Student: The target is the UPF0145 protein MTES_1928 from Microbacterium: MLVTTMNDVPGRQITEVFGEVTGLTVRARNLGVQFGAGLKSIFGGELQGLTKQLQESRDEAKQRLIEQAQALGADAVIAMRFDTSEVAQNFQEVVAYGTAVKLA

The starting binder is a nanobody: EVQLLESGGGEVQPGGSLRLSCAASGFDFSKSSMSWYRQAPGKQREWVSTINDRGVPTYAESVKGRFTISRDNAKNTLYLQMSSLRAEDTAVYYCAKRKPRYSRADPSDRYYWGQGTLVTVKP

Backbone model:
Amino acid sequence: MLVTTMNDVPGRQITEVFGEVTGLTVRARNLGVQFGAGLKSIFGGELQGLTKQLQESRDEAKQRLIEQAQALGADAVIAMRFDTSEVAQNFQEVVAYGTAVKLA
Amino acid sequence: EVQLLESGGGEVQPGGSLRLSCAASGFDFSKSSMSWYRQAPGKQREWVSTINDRGVPTYAESVKGRFTISRDNAKNTLYLQMSSLRAEDTAVYYCAKRKPRYSRADPSDRYYWGQGTLVTVKP
């Protein structure tokens, strides 16, 4: 399944718009906040464990979006975006959303 | 008027096979993606498989490797070959065609549905 942040697919014409597709995951925030942040902030380096957790959350949300597009029989998802929000005091929502389309 | 009529359901032993058919009319079958869904008692209707107008299939993880979706555009018929059947495959199976317009409040309004055919896998 092709997934892009662009509003089109170069070289392929959009022949039908199937509509919005989404993928959602909810995660506890407590582990990512406490991982090594003090030491990394002193040295200014990347927090590798936190980055991996955030990537896993985005990957899961994107996979759920892809499954919705597959069920519709789509050829691609265009204009794909991620969004995050706090659902409750200790939980964070990660959403992937986009437009499922048919290509020529 | 879109019409979808499933057939081929029945009782089967675990490990057995069945082939479901869906006779379609009222639309250009050869240009449509076609899907199978199923609903077990007390559960929500779940996606099983979709085949697009180019004949490319996709499958839910729970049926991948055991079920094969196919289409015959000359006969306007959708098929689902089910093998290695398990108790959890017991459900009413529905043929589905996506609507060009649907309600945003209800994802099941995205499709025209057949009446369904019951598949029972006996213990």
């Amino acid at each position: 399944m092709l997934v892009t942040t662009m509003n089109d697919v170069p070289g392929r014409q959009i022949t039908e718009v199937f509509g919005e597709v989404t993928g959602l995951t909810v995660r506890a925030r407590n582990l990512g906040v406490q991982f090594g942040a003090g030491l990394k902030s002193i040295f200014g380096g990347e927090l590798q464990g936190l980055t991996k957790q955030l990537q896993e959350s985005r990957d899961e949300a994107k996979q759920r979006l892809i499954e919705q597009a597959q069920a519709l029989g789509a050829d691609a998802v265009i204009a794909m975006r991620f969004d995050t929000s706090e659902v409750a005091q200790n939980f964070q929502e990660v959403v992937a959303y986009g437009t499922a389309v048919k290509l020529a | 008027e879109v019409q979808l009529l499933e057939s081929g359901g029945g009782e089967v032993q675990p490990g057995g096979s069945l082939r479901l058919s869906c006779a379609a009319s009222g639309f250009d079958f050869s240009k449509s993606s076609m899907s199978w869904y199923r609903q077990a008692p007390g559960k929500q209707r779940e996606w099983v498989s979709t085949i697009n107008d180019r004949g490319v299939p996709t499958y839910a993880e729970s049926v991948k490797g055991r079920f094969t979706i196919s289409r015959d555009n000359a006969k306007n018929t959708l098929y689902l070959q089910m093998s290695s059947l398990r108790a959890e495959d017991t459900a009413v199976y529905y043929c589905a065609k996506r609507k060009p317009r649907y309600s945003r409040a209800d994802p099941s309004d995205r499709y025209y549905w057949g009446q369904g055919t019951l598949v029972t896998v006996k213990p």

How does it sit on the target?

Tutor: All structures and outcomes here are computed predictions, judged at the interface, rather than measurements. Numbering is sequential along each chain, not by an antibody scheme.

The binder's framework W47 rests against the target's helical Q70 and A71. In CDR2, T50 hydrogen-bonds to the backbone of target A71, and T58 lies against target Q70. Binder D53 and R54 form salt bridges with target K102 and D75, respectively. R54 also bonds to the target's L103 backbone, though it sits near the like charge of target R12. In CDR3, R98 pairs with target E16 and leans on F18 and L72, while binder R110 hydrogen-bonds to the target's E20 backbone.

Student: With that as the baseline, what does S33T/T58I in the binder do?

Tutor: It is predicted to impair binding greatly. S33 in CDR1 only grazes target L72 and G73, and T58 meets target Q70; the candidate has no reliable placement. Added bulk at 33 or the lost hydroxyl at 58 could be responsible.

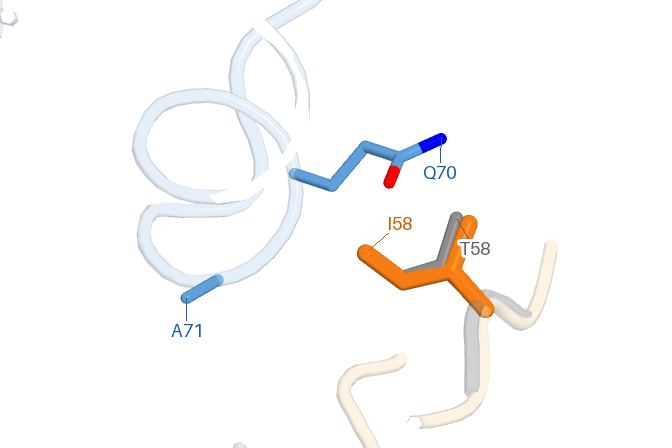
T58I laid onto the baseline pose near target Q70 and A71, with the old side chain gray, the new one orange and target residues blue. The close-ups each come from a single predicted structure, whose polar contacts are dashed; the description keeps to bonds found in a majority of the models.

Student: What about R98Y/Y111F?

Tutor: It scores far below the baseline, with no dependable pose. Tyrosine cannot reproduce R98's salt bridge to target E16, a plausible cause. Y111 only brushes target A71 and L72, but this pair cannot separate the two effects.

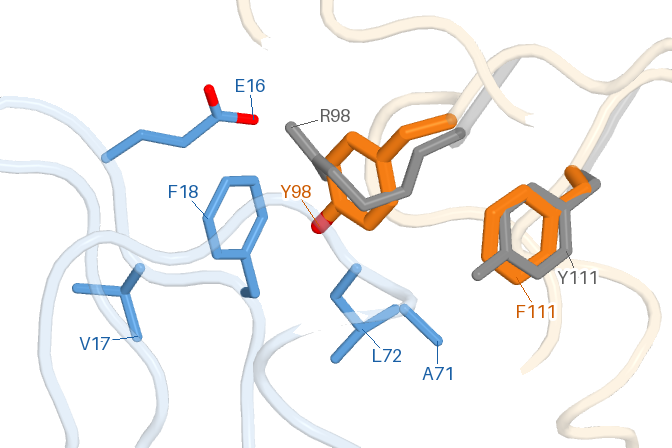
R98Y/Y111F with target E16, V17, F18, A71 and L72.

Student: And K31E?

Tutor: It is predicted to bind more weakly. K31 in CDR1 has no consistent target partner, and the candidate's placement is uncertain, so contacts don't explain the cost of reversing this charge.

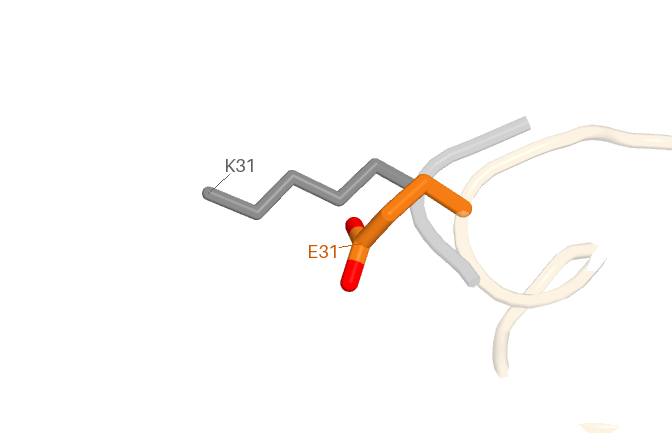
K31E, with no target residue close enough to draw.

Student: How does D53A/R98K fare?

Tutor: It scores far below the baseline and finds no convincing position. Alanine removes the charge that pairs with target K102. Lysine stays positive but lacks arginine's flat guanidinium group, which may suit target E16 and F18. Either loss could matter.

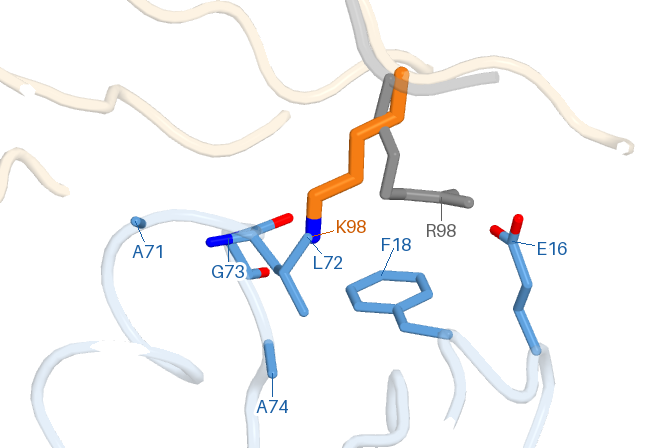
R98K laid onto the baseline pose near target E16, F18 and L72.

Student: What happens with S33R?

Tutor: It is predicted to bind far more weakly, without a settled pose. Serine sits just beside target L72 and G73, where a long, charged arginine may have no room.

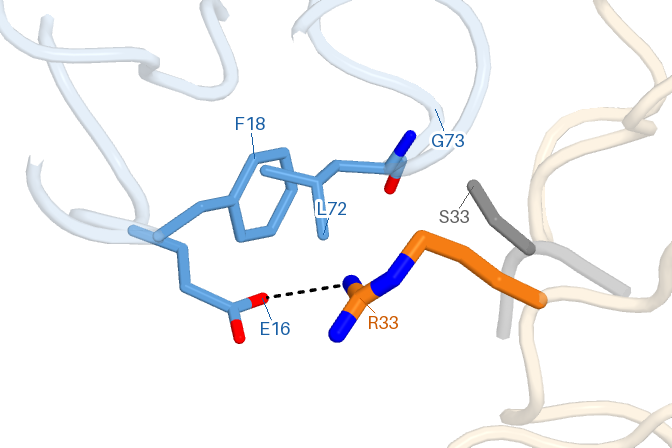
S33R with target E16, F18, L72 and G73.

Student: And R98H alone?

Tutor: This is predicted to impair binding severely, leaving no reliable pose. Histidine is shorter and mostly neutral, so it probably cannot pair with target E16 while covering F18 and L72. Here the loss belongs to position 98 alone.

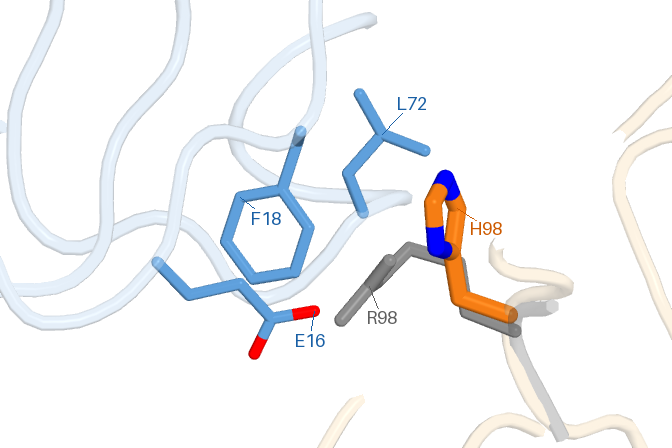
R98H with target E16, F18 and L72.

Student: What does D53Y do?

Tutor: It scores far below the baseline, and its placement is unresolved. A bulky, neutral ring replaces the carboxylate that pairs with target K102. The earlier alanine also lacks that charge, which suggests the salt bridge matters.

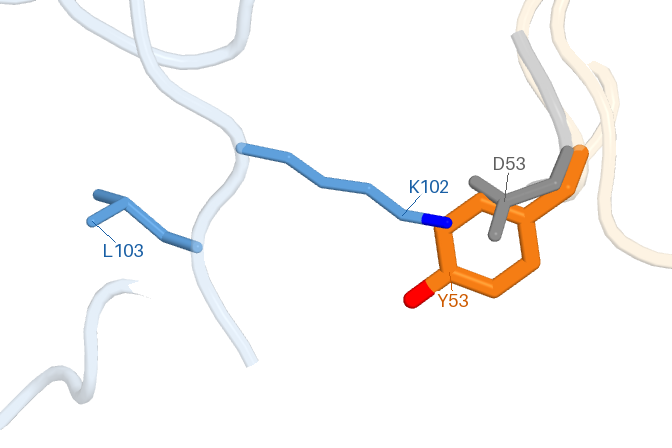
D53Y laid onto the baseline pose near target K102 and L103.

Student: How about K31H/T50S?

Tutor: It is predicted to bind much more weakly, with no trustworthy pose. Serine keeps a hydroxyl that could bond to target A71, but loses the methyl that may hold it in place. K31 has no steady contact, yet K31E shows it is sensitive, so neither substitution can be singled out.

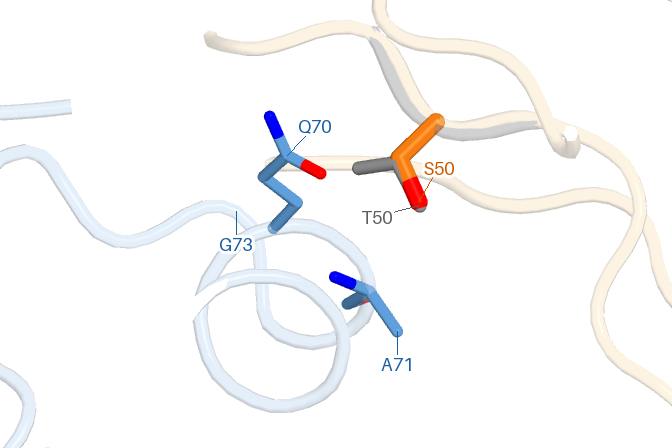
T50S laid onto the baseline pose near target Q70, A71 and G73.

Student: And Y102H in CDR3?

Tutor: It scores far below the baseline and cannot be placed with confidence. Y102 only skims the target strand at F18, G19 and E20, so its contacts don't explain a loss this large.

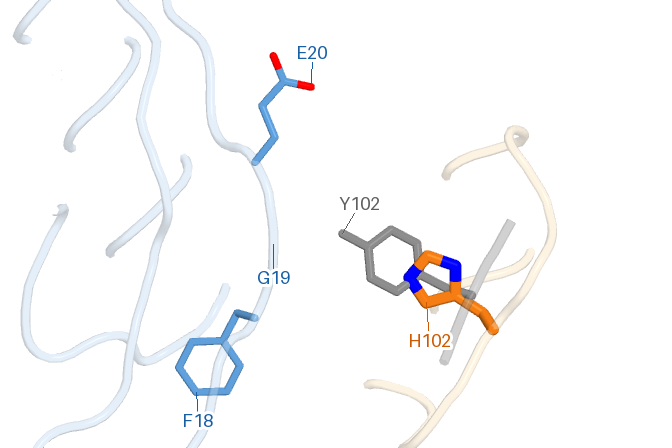
Y102H with target F18, G19 and E20.

Student: What does T58N do?

Tutor: It is predicted to improve binding. Like threonine, asparagine lies against target Q70, but it also hydrogen-bonds to it. Amides can both donate and accept such bonds, so this pairing plausibly explains the gain. T58N joins the baseline.

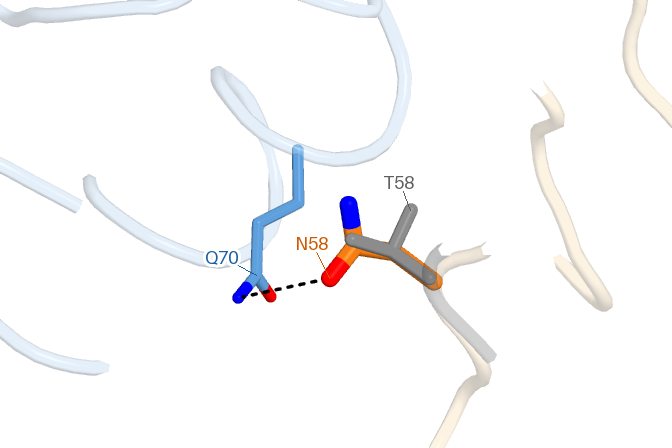
T58N with target Q70.

Student: How does T50V/R54N compare?

Tutor: It is predicted to bind far more weakly, with no clear docking position. T50 touches target A71 and bonds to its backbone; valine has a similar shape but no hydroxyl. Asparagine gives up R54's salt bridge to target D75 and may not reach the L103 backbone. Either could account for the drop.

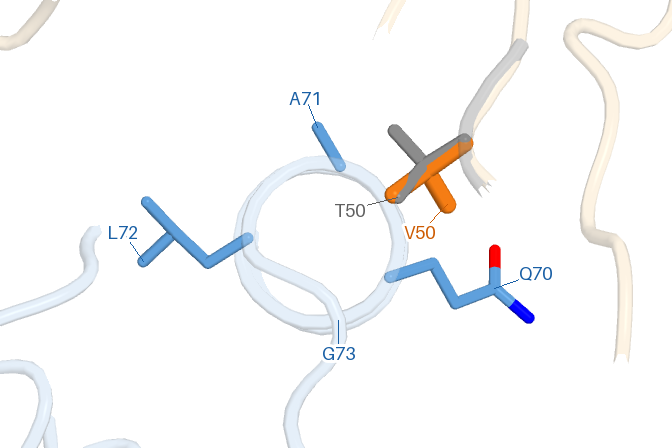
T50V laid onto the baseline pose near target Q70, A71, L72 and G73.

Student: And A105S?

Tutor: It scores about level with the baseline. Neither alanine nor serine makes a lasting target contact at this CDR3 position, and the substitution is not kept.

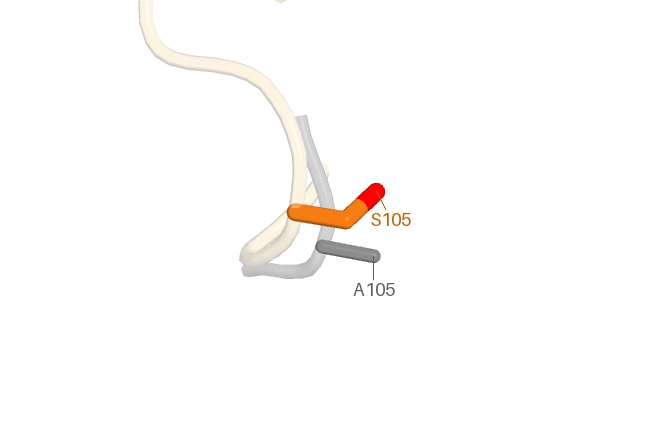
A105S, with no target residue close enough to draw.

Student: What about its neighbor, R104S?

Tutor: Predicted binding is essentially unchanged. Neither side chain engages the target steadily, and although binder R110 loses its contact with target L72, there is no evident cost. The baseline keeps R104.

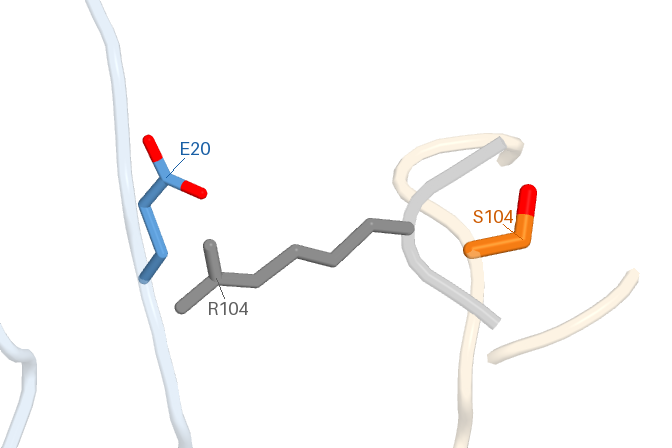
R104S with target E20.

Student: What happens with T50F/R110P?

Tutor: The pair is predicted to impair binding greatly, and no credible pose emerges. Phenylalanine cannot make T50's bond to target A71 and may crowd the helix. In this baseline, R110 bonds to the backbone of target F18 and E20 and rests on L72; proline lacks that reach and could reshape the loop.

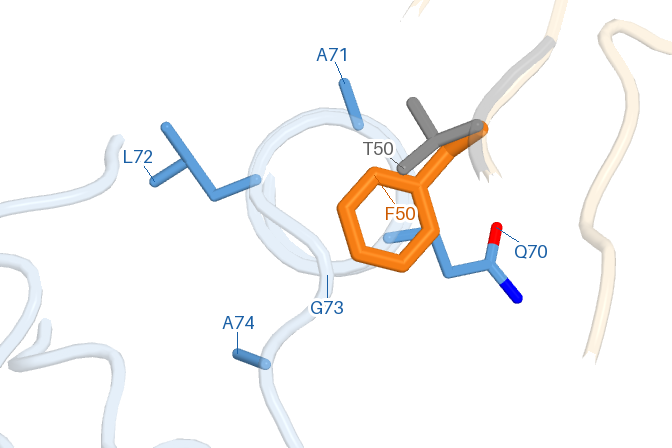
T50F laid onto the baseline pose near target Q70, A71 and L72.

Student: And Y111F by itself?

Tutor: It is predicted to bind more tightly. Tyrosine only brushes target A71 and L72, whereas phenylalanine settles against L72. Losing the hydroxyl probably suits this nonpolar spot. That also points to R98Y as the likely problem in R98Y/Y111F. The baseline now carries T58N/Y111F.

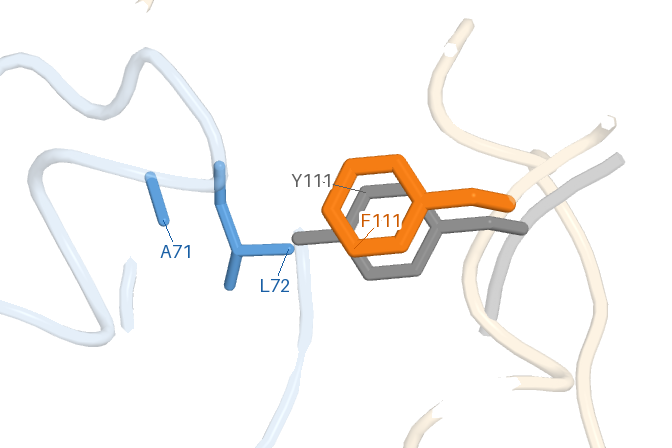
Y111F with target A71 and L72.

Student: How does N58L/R110V fare?

Tutor: It scores far below the baseline, with its position on the target in doubt. These nonpolar side chains cannot supply N58's hydrogen bond to target Q70 or R110's to the target's F18 and E20 backbone. Their shares of the loss are unknown.

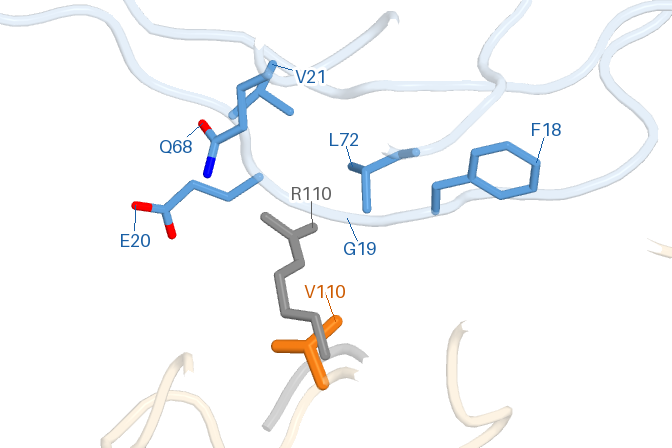
R110V laid onto the baseline pose near target F18, E20, Q68 and L72.

Student: What about N58T/A105S?

Tutor: It scores above the baseline. Threonine returns to 58, keeping contact with target Q70 but giving up the hydrogen bond. S105 lightly touches target E20 and Q68, where alanine has no steady contact. Elsewhere, binder Y102 now lies against target E20 and hydrogen-bonds to its side chain.

A subtle shift in CDR3 may explain the gain. Still, A105S alone is neutral and asparagine is preferred at 58 in earlier backgrounds, so neither substitution earns separate credit. Both enter the baseline, alongside F111.

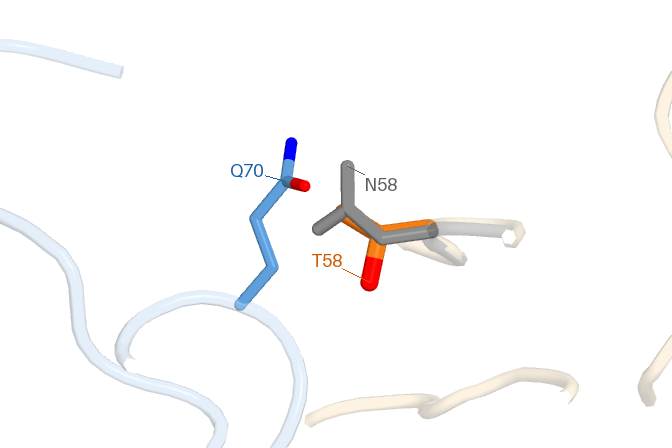
N58T with target Q70.

Student: And S33A/Y102V?

Tutor: It is predicted to bind more weakly. Alanine grazes target L72 and G73 just as serine does. Valine, however, loses Y102's packing and hydrogen bonds with target E20 and only skims F18. Binder W47 also loses contact with target E67, and binder R110 its bond to the target's F18 backbone. The contacts suggest Y102V is the cause, though it isn't isolated.

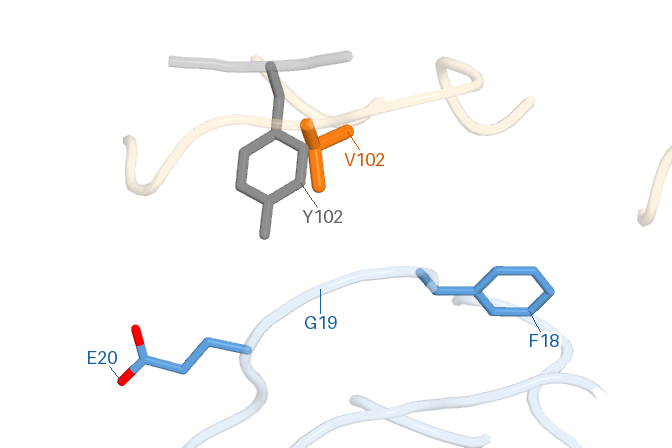
Y102V with target F18, G19 and E20.

Student: What does T50Y/R110Y do?

Tutor: It is predicted to impair binding sharply, with no well-defined pose. Tyrosine can hydrogen-bond, but its rigid ring probably fits poorly where T50 meets target A71, or fails to mimic R110's reach to the target's F18 and E20 backbone. The baseline stands.

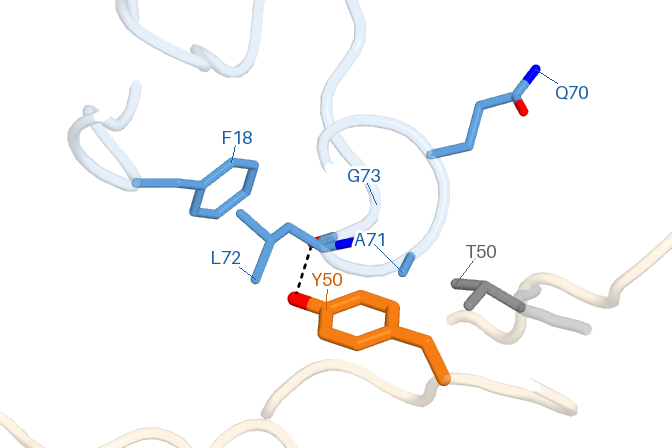
T50Y laid onto the baseline pose near target F18, Q70, A71 and L72.

Student: Which candidate ranks highest overall?

Tutor: The one that differs from the start by A105S/Y111F, with threonine back at 58: EVQLLESGGGEVQPGGSLRLSCAASGFDFSKSSMSWYRQAPGKQREWVSTINDRGVPTYAESVKGRFTISRDNAKNTLYLQMSSLRAEDTAVYYCAKRKPRYSRSDPSDRFYWGQGTLVTVKP

It scores far above the starting design, and its predicted interface is moderately confident.

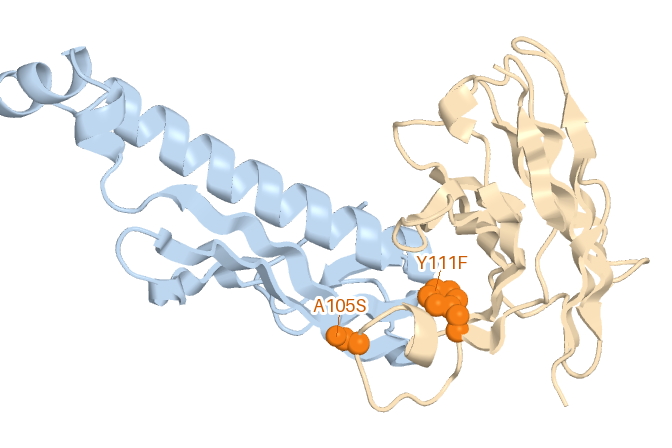
The whole final complex, with the target pale blue, the binder pale orange and the A105S/Y111F side chains as orange spheres.

Student: So what does this target want from a binder?

Tutor: The predictions favor complementary charges around a nonpolar patch. Binder R98 pairs with target E16 and D53 with target K102, both supported by single substitutions. Binder R54 pairs with target D75, on less direct evidence and despite sitting near target K102. Target L72 is covered by the binder's R98, R110 and F111, with phenylalanine preferred over tyrosine at 111.

Along the target strand, they favor long hydrogen-bonding side chains: binder Y102 for target E20, and binder R110 for the backbone of target F18 and E20. Against the helix, binder W47 provides a broad surface, while the small, polar S35 and T50 bond to the backbone of target A71. Threonine or asparagine at binder 58 suits target Q70, depending on context.

Binder positions 104 and 105 tolerate serine. Elsewhere on the binder, the predictions favor keeping K31 and avoiding a large residue at 33, a lost charge at 53 or 98, or a smaller side chain at 102. Replacing T50 or R110 also looks costly, though that evidence comes only from paired substitutions.